Client: The target is a GNAT family N-acetyltransferase from Bacteroidota: MYKTFETERLILKPTDLEDAEFILALLNTPKWLQFIGDRNVQNREDALHYIKTRILYQYERLGYGNYTVIRKEDGVKIGSCGLYDREGLEGIDIGFAFFPEYEGKGYGFEAASRILKAAIEDFSLKKIKAITNLENYASQKLLEKIGLVKVDKIKMHNDELFLFELSV

The starting nanobody, numbered sequentially like the target, is: QVQLQESGGGLVQAGGSLRLSCAASGSIGSFFRNGWYRQAPGKQRELLASIRKRGNINYADSVKDRFTISRDNAKNTVYLQINSLKPEDTAVYYCNSLYDLNEYGLMAYWGQGTQVTVSS

In silico complex, binder last:
């Protein structure tokens, strides 16, 4: 129903209810809790509810959202990447998160780069944003590598964040 | 790998014009998008103009009637014509291009910048 995207090593599949255990695990990684924030997803039923109310709801409204990143060589779900209509931020932002054991292998760039291309070509977005923690240097470098430029420092809730943008 | 080289900057009197060039070379994927930026001392980089492979062009409001972006596909070069220059246009001008590297996705490249200095 919704488009799946591919790269050399990855399949970027629209996240659905069969990803409940994966979502539960990912949202409770140390880096997720540190940089993105606790979504209070503590069990499989919470994960199903999160997928329904946050992920599937956005797909129904916009036709894009969170993608489960699957490594082609072994079929393992290694992280997520997507385009989000985030409360408190005007416009659509790109985001990504990976399990620790799959970091440092270029998967983040590969996934984010492909999703950015889809944002522009498939979904006709004219501006793509990103927000990141001031201390999340890896994400800042990745965003710059795919063409987003730091344009501001903003406050959201209790945090100062960098705002990155790419206009096309 | 793609290399970008800006040229065409320099010292110019207020009211004058310059034509900036951003030439691409190297092992190139498909051109996807270019943006011309400028950065004055102590400020963040400011997007001035962008041009997509499919021809869509956008300008910042501050330069909309004075700057013109264009691309020569045969030369792999993007131009920024900057007219009616004012002292406040003094900055280093950078080009940033996205290239489609096929299965590797989009990759951004920056030039080293070219100085534009507008005297009163």
């Amino acid at each position: 129903m919704y488009k799946t995207f591919e790269t050399e090593r990855l399949i970027l599949k629209p996240t659905d209810l069969e990803d409940a255990e994966f979502i539960l695990a990912l949202l409770n990684t140390p880096k997720w809790l540190q940089f993105i924030g606790d979504r209070n997803v503590q069990n499989r039923e919470d994960a199903l509810h999160y997928i329904k109310t946050r992920i599937l709801y956005q797909y129904e409204r916009l036709g894009y959202g969170n993608y489960t990143v699957i490594r082609k060589e072994d079929g393992v779900k290694i992280g997520s990447c997507g385009l989000y209509d985030r409360e408190g931020l005007e416009g659509i932002d790109i985001g990504f998160a990976f399990f620790p054991e799959y970091e440092g292998k270029g998967y983040g760039f590969e996934a984010a780069s492909r999703i950015l291309k889809a944002a522009i070509e498939d979904f006709s977005l004219k501006k793509i944003k990103a927000i990141t923690n001031l201390e999340n240097y890896a994400s800042q470098k990745l965003l710059e590598k795919i063409g987003l430029v730091k344009v501001d420092k903003i406050k959201m809730h209790n945090d100062e964040l960098f705002l990155f943008e790419l206009s096309v | 790998q793609v290399q970008l080289q800006e040229s065409g900057g320099g010292l110019v009197q207020a009211g004058g014009s310059l034509r900036l060039s951003c030439a691409a070379s190297g092992s190139i994927g498909s051109f996807f998008r270019n943006g011309w930026y400028r950065q004055a001392p102590g400020k963040q980089r400011e997007l001035l103009a962008s041009i997509r492979k499919r021809g869509n062009i956008n300008y910042a409001d501050s330069v909309k009637d004075r700057f013109t972006i264009s691309r020569d596909n045969a030369k792999n070069t993007v131009y920024l014509q900057i007219n009616s220059l004012k002292p406040e246009d003094t900055a280093v001008y950078y080009c940033n291009s996205l290239y489609d590297l096929n299965e590797y996705g989009l990759m951004a490249y920056w030039g080293q910048g070219t100085q534009v200095t507008v005297s009163s």

All structures and binding effects here are computed, not measured.

How do the binder swaps arginine 52 to glutamate, leucine 98 to glutamine, glutamate 103 to valine and alanine 108 to aspartate affect the bound state?

Consultant: It is predicted to be greatly destabilised. The original residues touch target Val168, Leu166, Glu8 and Lys145, respectively. The variant has no reliable pose, and no single swap can be blamed.

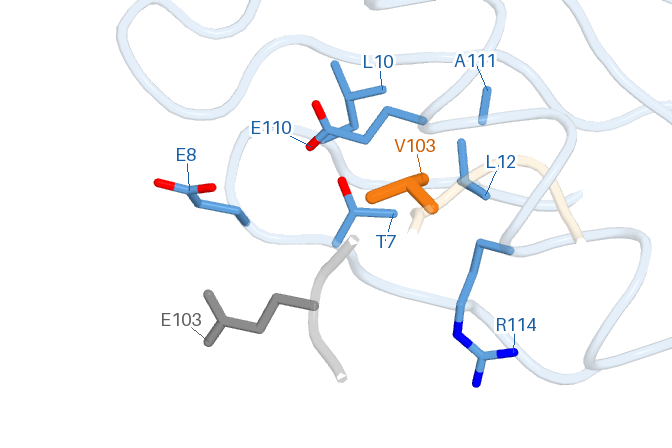
Glutamate 103 to valine, overlaid on the earlier pose near target Glu8 and Arg114, with the old side chain gray, the new orange and the target blue. In every panel, a dashed line is a polar contact in that particular model; a bond that most other predictions lack is treated as absent in the text.

Client: Say whether leucine 98 to isoleucine with methionine 107 to glutamate raises binding.

Consultant: It does in the prediction, making this the incumbent. Ile98 keeps target Leu166 and adds Gly147. Glu107 still lies against target Phe109 and Lys145, whose positive charge may suit it. Either swap could be responsible.

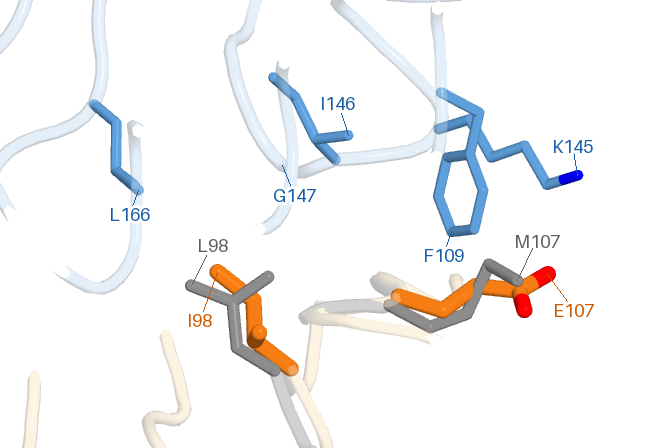
Leucine 98 to isoleucine and methionine 107 to glutamate, with target Phe109, Lys145, Gly147 and Leu166.

Client: Does the asparagine 56 to arginine variant gain or lose affinity?

Consultant: Neither; predicted affinity is about level, so the incumbent stays. Where asparagine grazes target Lys126, arginine rests against it and hydrogen-bonds to the target's Val168 backbone. Repulsion from that lysine may cancel the benefit.

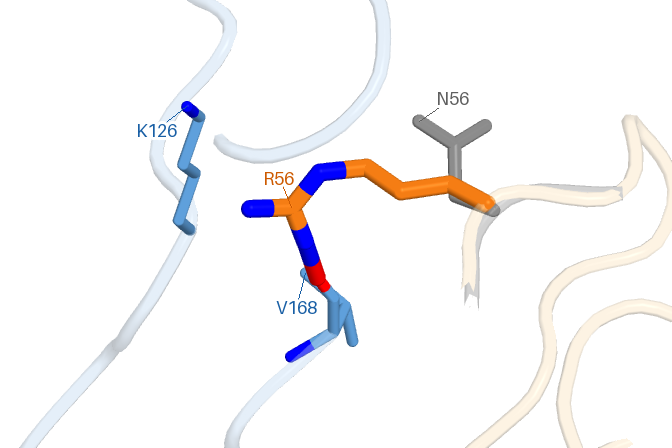
Arginine replacing asparagine 56, with target Lys126 and Val168.

Client: True or false: leucine 106 to serine would favor binding.

Consultant: False; it is predicted to disfavor binding strongly. Leucine packs against target Leu116 and Lys117 while its backbone hydrogen-bonds to Ser113. Serine yields no dependable pose, probably lacking the necessary hydrophobic bulk.

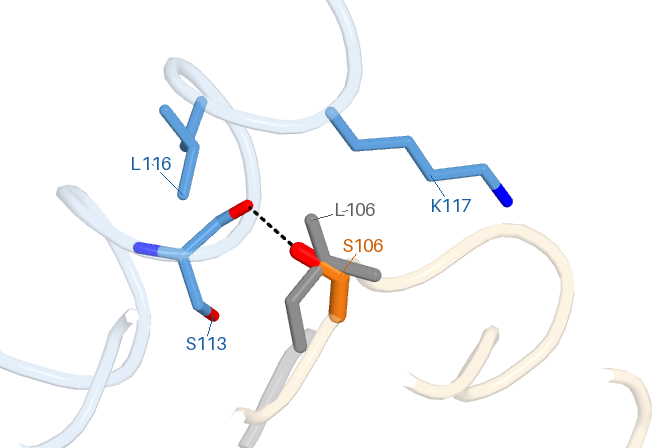
Leucine 106 to serine, beside target Ser113, Leu116 and Lys117.

Client: What happens to the bound state with arginine 33 to phenylalanine, asparagine 58 to methionine, glycine 105 to glutamate and leucine 106 to valine?

Consultant: It is destabilised in the model. The pose shifts, and positions 33 and 58 lose their hydrogen bonds to the target backbone. Glu105 approaches the like-charged target Glu110, and Val106 misses target Leu116. Any of these could contribute.

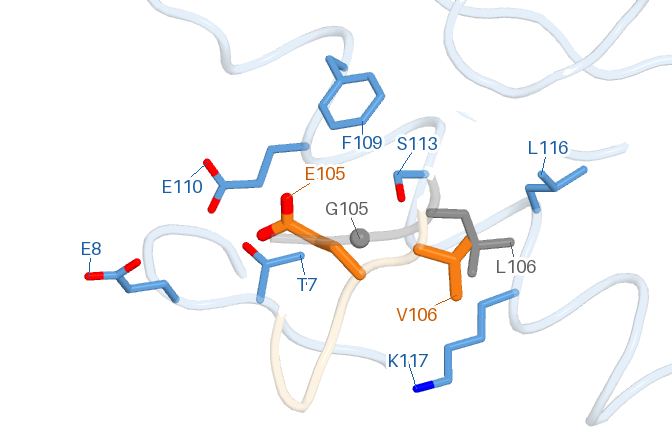
Leucine 106 to valine and glycine 105 to glutamate, with target Glu110, Ser113, Leu116 and Lys117.

Client: Does arginine 33 to tyrosine, in CDR1, raise binding?

Consultant: It doesn't; predicted binding falls. Tyrosine keeps the contact with target Leu166 and the hydrogen bond to the Ser167 backbone, and adds packing on Ser167 and Val168. The contacts don't explain the loss.

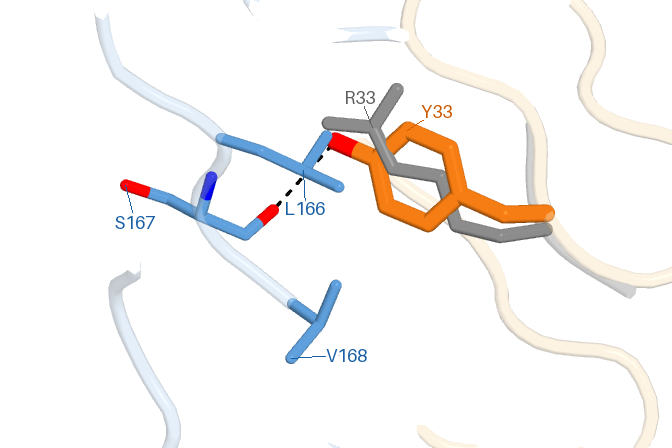
Arginine 33 to tyrosine, alongside target Leu166, Ser167 and Val168.

Client: Tell me whether leucine 106 to glutamine gains or loses affinity.

Consultant: It loses a great deal of predicted affinity, with no convincing pose. Glutamine is near leucine's size but polar, suggesting that target Leu116 and the stem of Lys117 need a nonpolar partner.

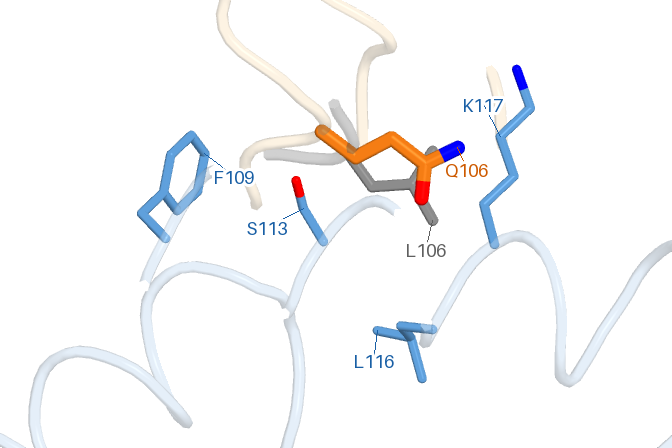
Leucine 106 to glutamine, near target Leu116 and Lys117.

Client: True or false: combining phenylalanine 32 to leucine, aspartate 100 to tryptophan, glutamate 103 to aspartate and alanine 108 to valine would favor binding.

Consultant: False; modelled binding is far weaker and the pose uncertain. The swaps remove a ring lying on target Ile120 and Glu121 and an acid paired with Lys117, though their separate costs are unclear.

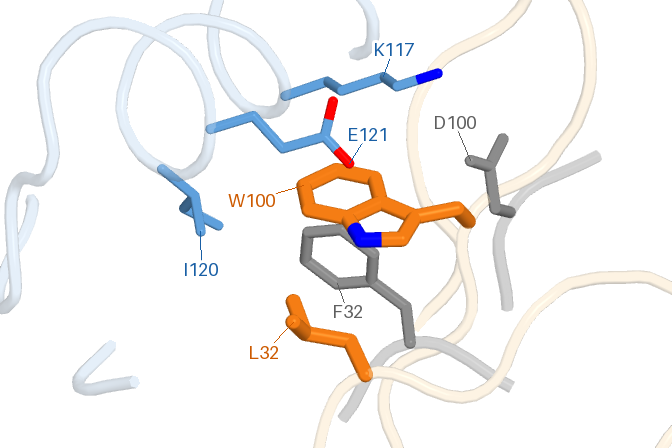
Aspartate 100 to tryptophan and phenylalanine 32 to leucine, with target Lys117, Ile120 and Glu121.

Client: How would you characterise the impact of phenylalanine 32 to leucine alone?

Consultant: The modelled bound state is sharply destabilised. Leucine only brushes target Ile120 and Glu121, so the broad ring seems necessary to cover them.

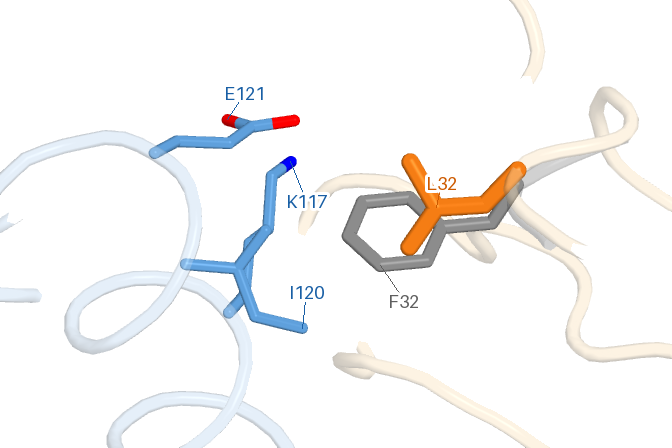
Phenylalanine 32 to leucine, beside target Ile120 and Glu121.

Client: Say whether phenylalanine 32 to glutamine with tyrosine 104 to tryptophan raises binding.

Consultant: It doesn't; predicted binding drops steeply. Trp104 keeps target Glu8 and adds Thr7 and Arg114, but Gln32 loses target Ile120 and scarcely reaches Glu121. Given leucine's result there, I suspect the missing ring.

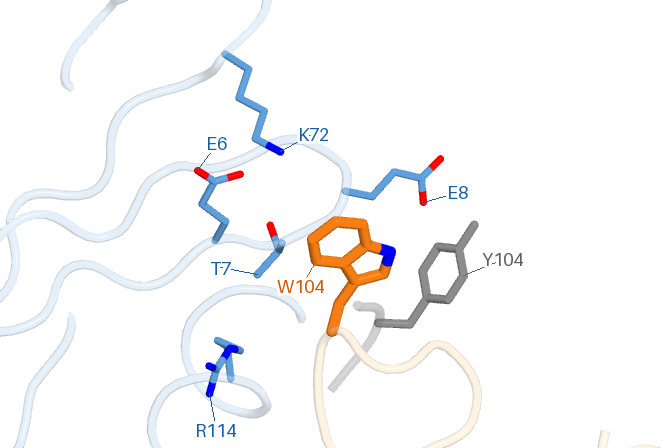
Tyrosine 104 to tryptophan, with the old binder overlaid on the new pose, near target Thr7, Glu8 and Arg114.

Client: Does leucine 106 to tyrosine gain or lose affinity?

Consultant: It loses heavily in the prediction. Tyrosine reaches target Ile120 and hydrogen-bonds to Glu121, but gives up Leu116, while binder Phe32 loses its contact with Glu121. The larger side chain may crowd its neighbours.

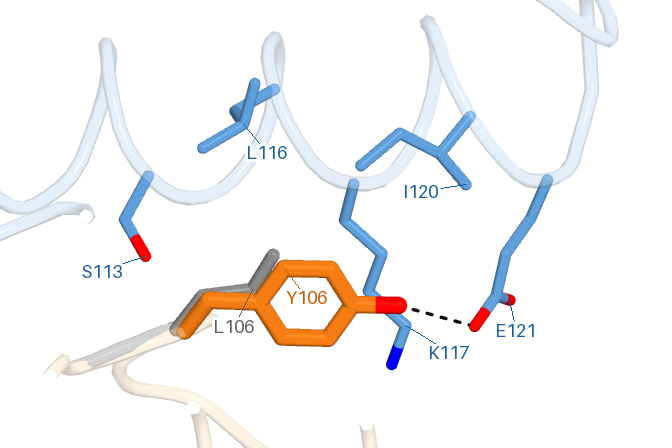
Leucine 106 to tyrosine, with target Leu116, Lys117, Ile120 and Glu121.

Client: True or false: glycine 105 to leucine would favor binding.

Consultant: True, as predicted, and this becomes the incumbent. Glycine hardly meets target Ser113, whereas leucine packs against Phe109 and Glu110, plausibly burying exposed helix surface. Binder Glu103 also leaves the like-charged target Glu8.

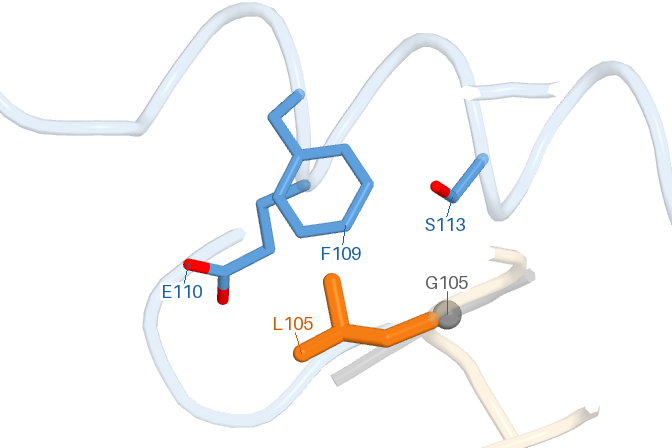
Glycine 105 to leucine, with target Phe109, Glu110 and Ser113.

Client: How does the bound state respond to arginine 33, arginine 52 and asparagine 56 each to tyrosine, plus leucine 106 to phenylalanine?

Consultant: It is predicted to be severely destabilised. Tyr52 loses target Val168 and Tyr56 finds no stable partner, while Tyr33 and Phe106 preserve the old contacts. Tyr33 is unfavorable alone, but may not explain the whole drop.

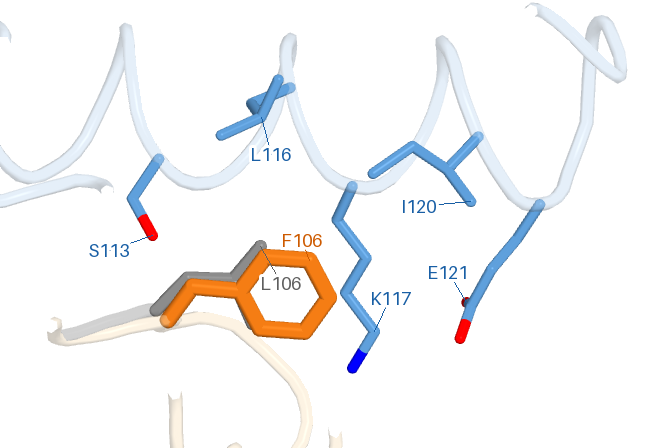
Leucine 106 to phenylalanine, near target Ser113, Leu116 and Lys117.

Client: Does isoleucine 98 to proline with leucine 105 to tyrosine raise binding?

Consultant: It doesn't; computed binding is much lower, with no trustworthy pose. The old residues cover target Gly147 and Leu166, and Phe109 and Glu110, respectively. Proline might distort the base of CDR3, or tyrosine might fit poorly.

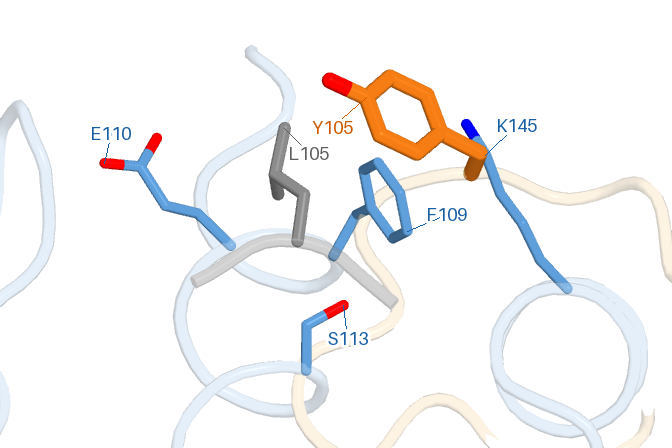
Leucine 105 to tyrosine, overlaid on the earlier pose near target Phe109 and Glu110.

Client: Tell me whether tyrosine 104 to asparagine gains or loses affinity.

Consultant: Neither; expected affinity is roughly unchanged, and the incumbent stands. Asparagine trades target Thr7 and Glu8 for Arg114 and Lys117, hydrogen-bonding to the latter. One set of contacts apparently substitutes for the other.

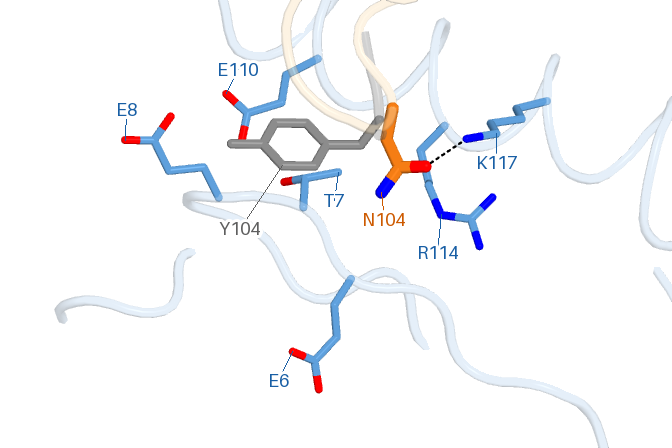
Tyrosine 104 to asparagine, with target Thr7, Glu8, Arg114 and Lys117.

Client: True or false: phenylalanine 32 to isoleucine, arginine 33 to phenylalanine, tyrosine 104 to aspartate and glutamate 107 to arginine would together favor binding.

Consultant: False; they are predicted to disfavor it greatly, leaving the pose unresolved. Binder Phe32 is gone again, and Asp104 and Arg107 could be repelled by target Glu8 and Lys145, respectively.

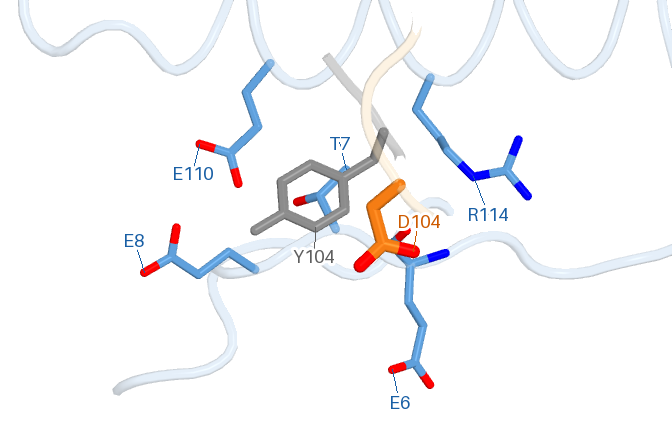
Tyrosine 104 to aspartate, near target Glu8, Glu110 and Arg114.

Client: How do arginine 52 to isoleucine, asparagine 56 to arginine, aspartate 100 to glutamate and glutamate 103 to glycine affect the bound state?

Consultant: It is stabilised in the prediction, giving a new incumbent. Ile52 retains target Val168, and Arg56 hydrogen-bonds to that residue's backbone. The longer Glu100 keeps the salt bridge to target Lys117 and adds packing, despite nearby Glu121. Gly103 loses a backbone hydrogen bond to that lysine, while binder Tyr104 gains target Arg114. No swap earns sole credit, and Arg56 alone is about neutral.

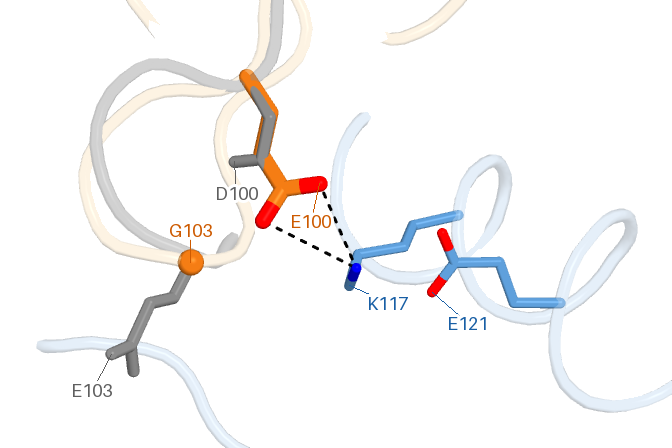
Aspartate 100 to glutamate and glutamate 103 to glycine, with target Lys117 and Glu121.

Client: Which design is best overall?

Consultant: That one, with a confidently modelled interface and far better predicted binding than the start. It carries Ile52, Arg56, Ile98, Glu100, Gly103, Leu105 and Glu107: QVQLQESGGGLVQAGGSLRLSCAASGSIGSFFRNGWYRQAPGKQRELLASIIKRGRINYADSVKDRFTISRDNAKNTVYLQINSLKPEDTAVYYCNSIYELNGYLLEAYWGQGTQVTVSS

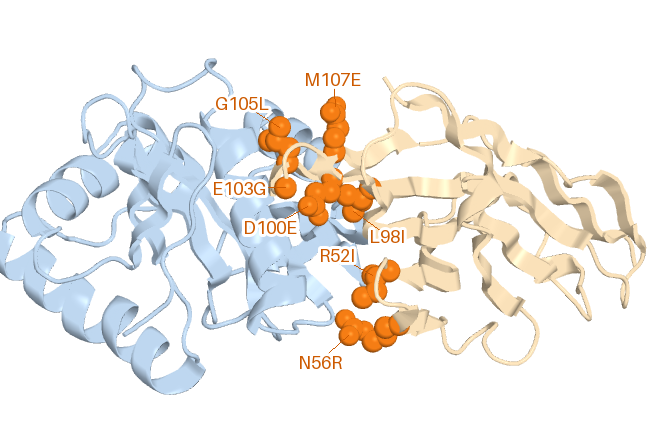
The final complex, target pale blue and binder pale orange, with side chains changed from the start as orange spheres.

Client: What does this target want from a binder?

Consultant: The predictions favor nonpolar cover for its helical face: the binder's Phe32 ring on target Ile120 and Glu121, Leu106 on Leu116 and Lys117, and Leu105 on Phe109. Along the target's strands, binder Ile98 and Arg33 meet Leu166, and framework Tyr37 and Trp110 cover Val149.

Polar contacts complete the favored design: binder Glu100 and Arg54 form salt bridges with target Lys117 and Glu121, respectively, and the binder's Ala108 backbone bonds to that of target Lys145. Binder position 104 accepts tyrosine or asparagine. The predictions argue against removing the ring at 32, placing polar residues or tyrosine at 106, and putting tyrosine at 33, even when a swap adds contacts.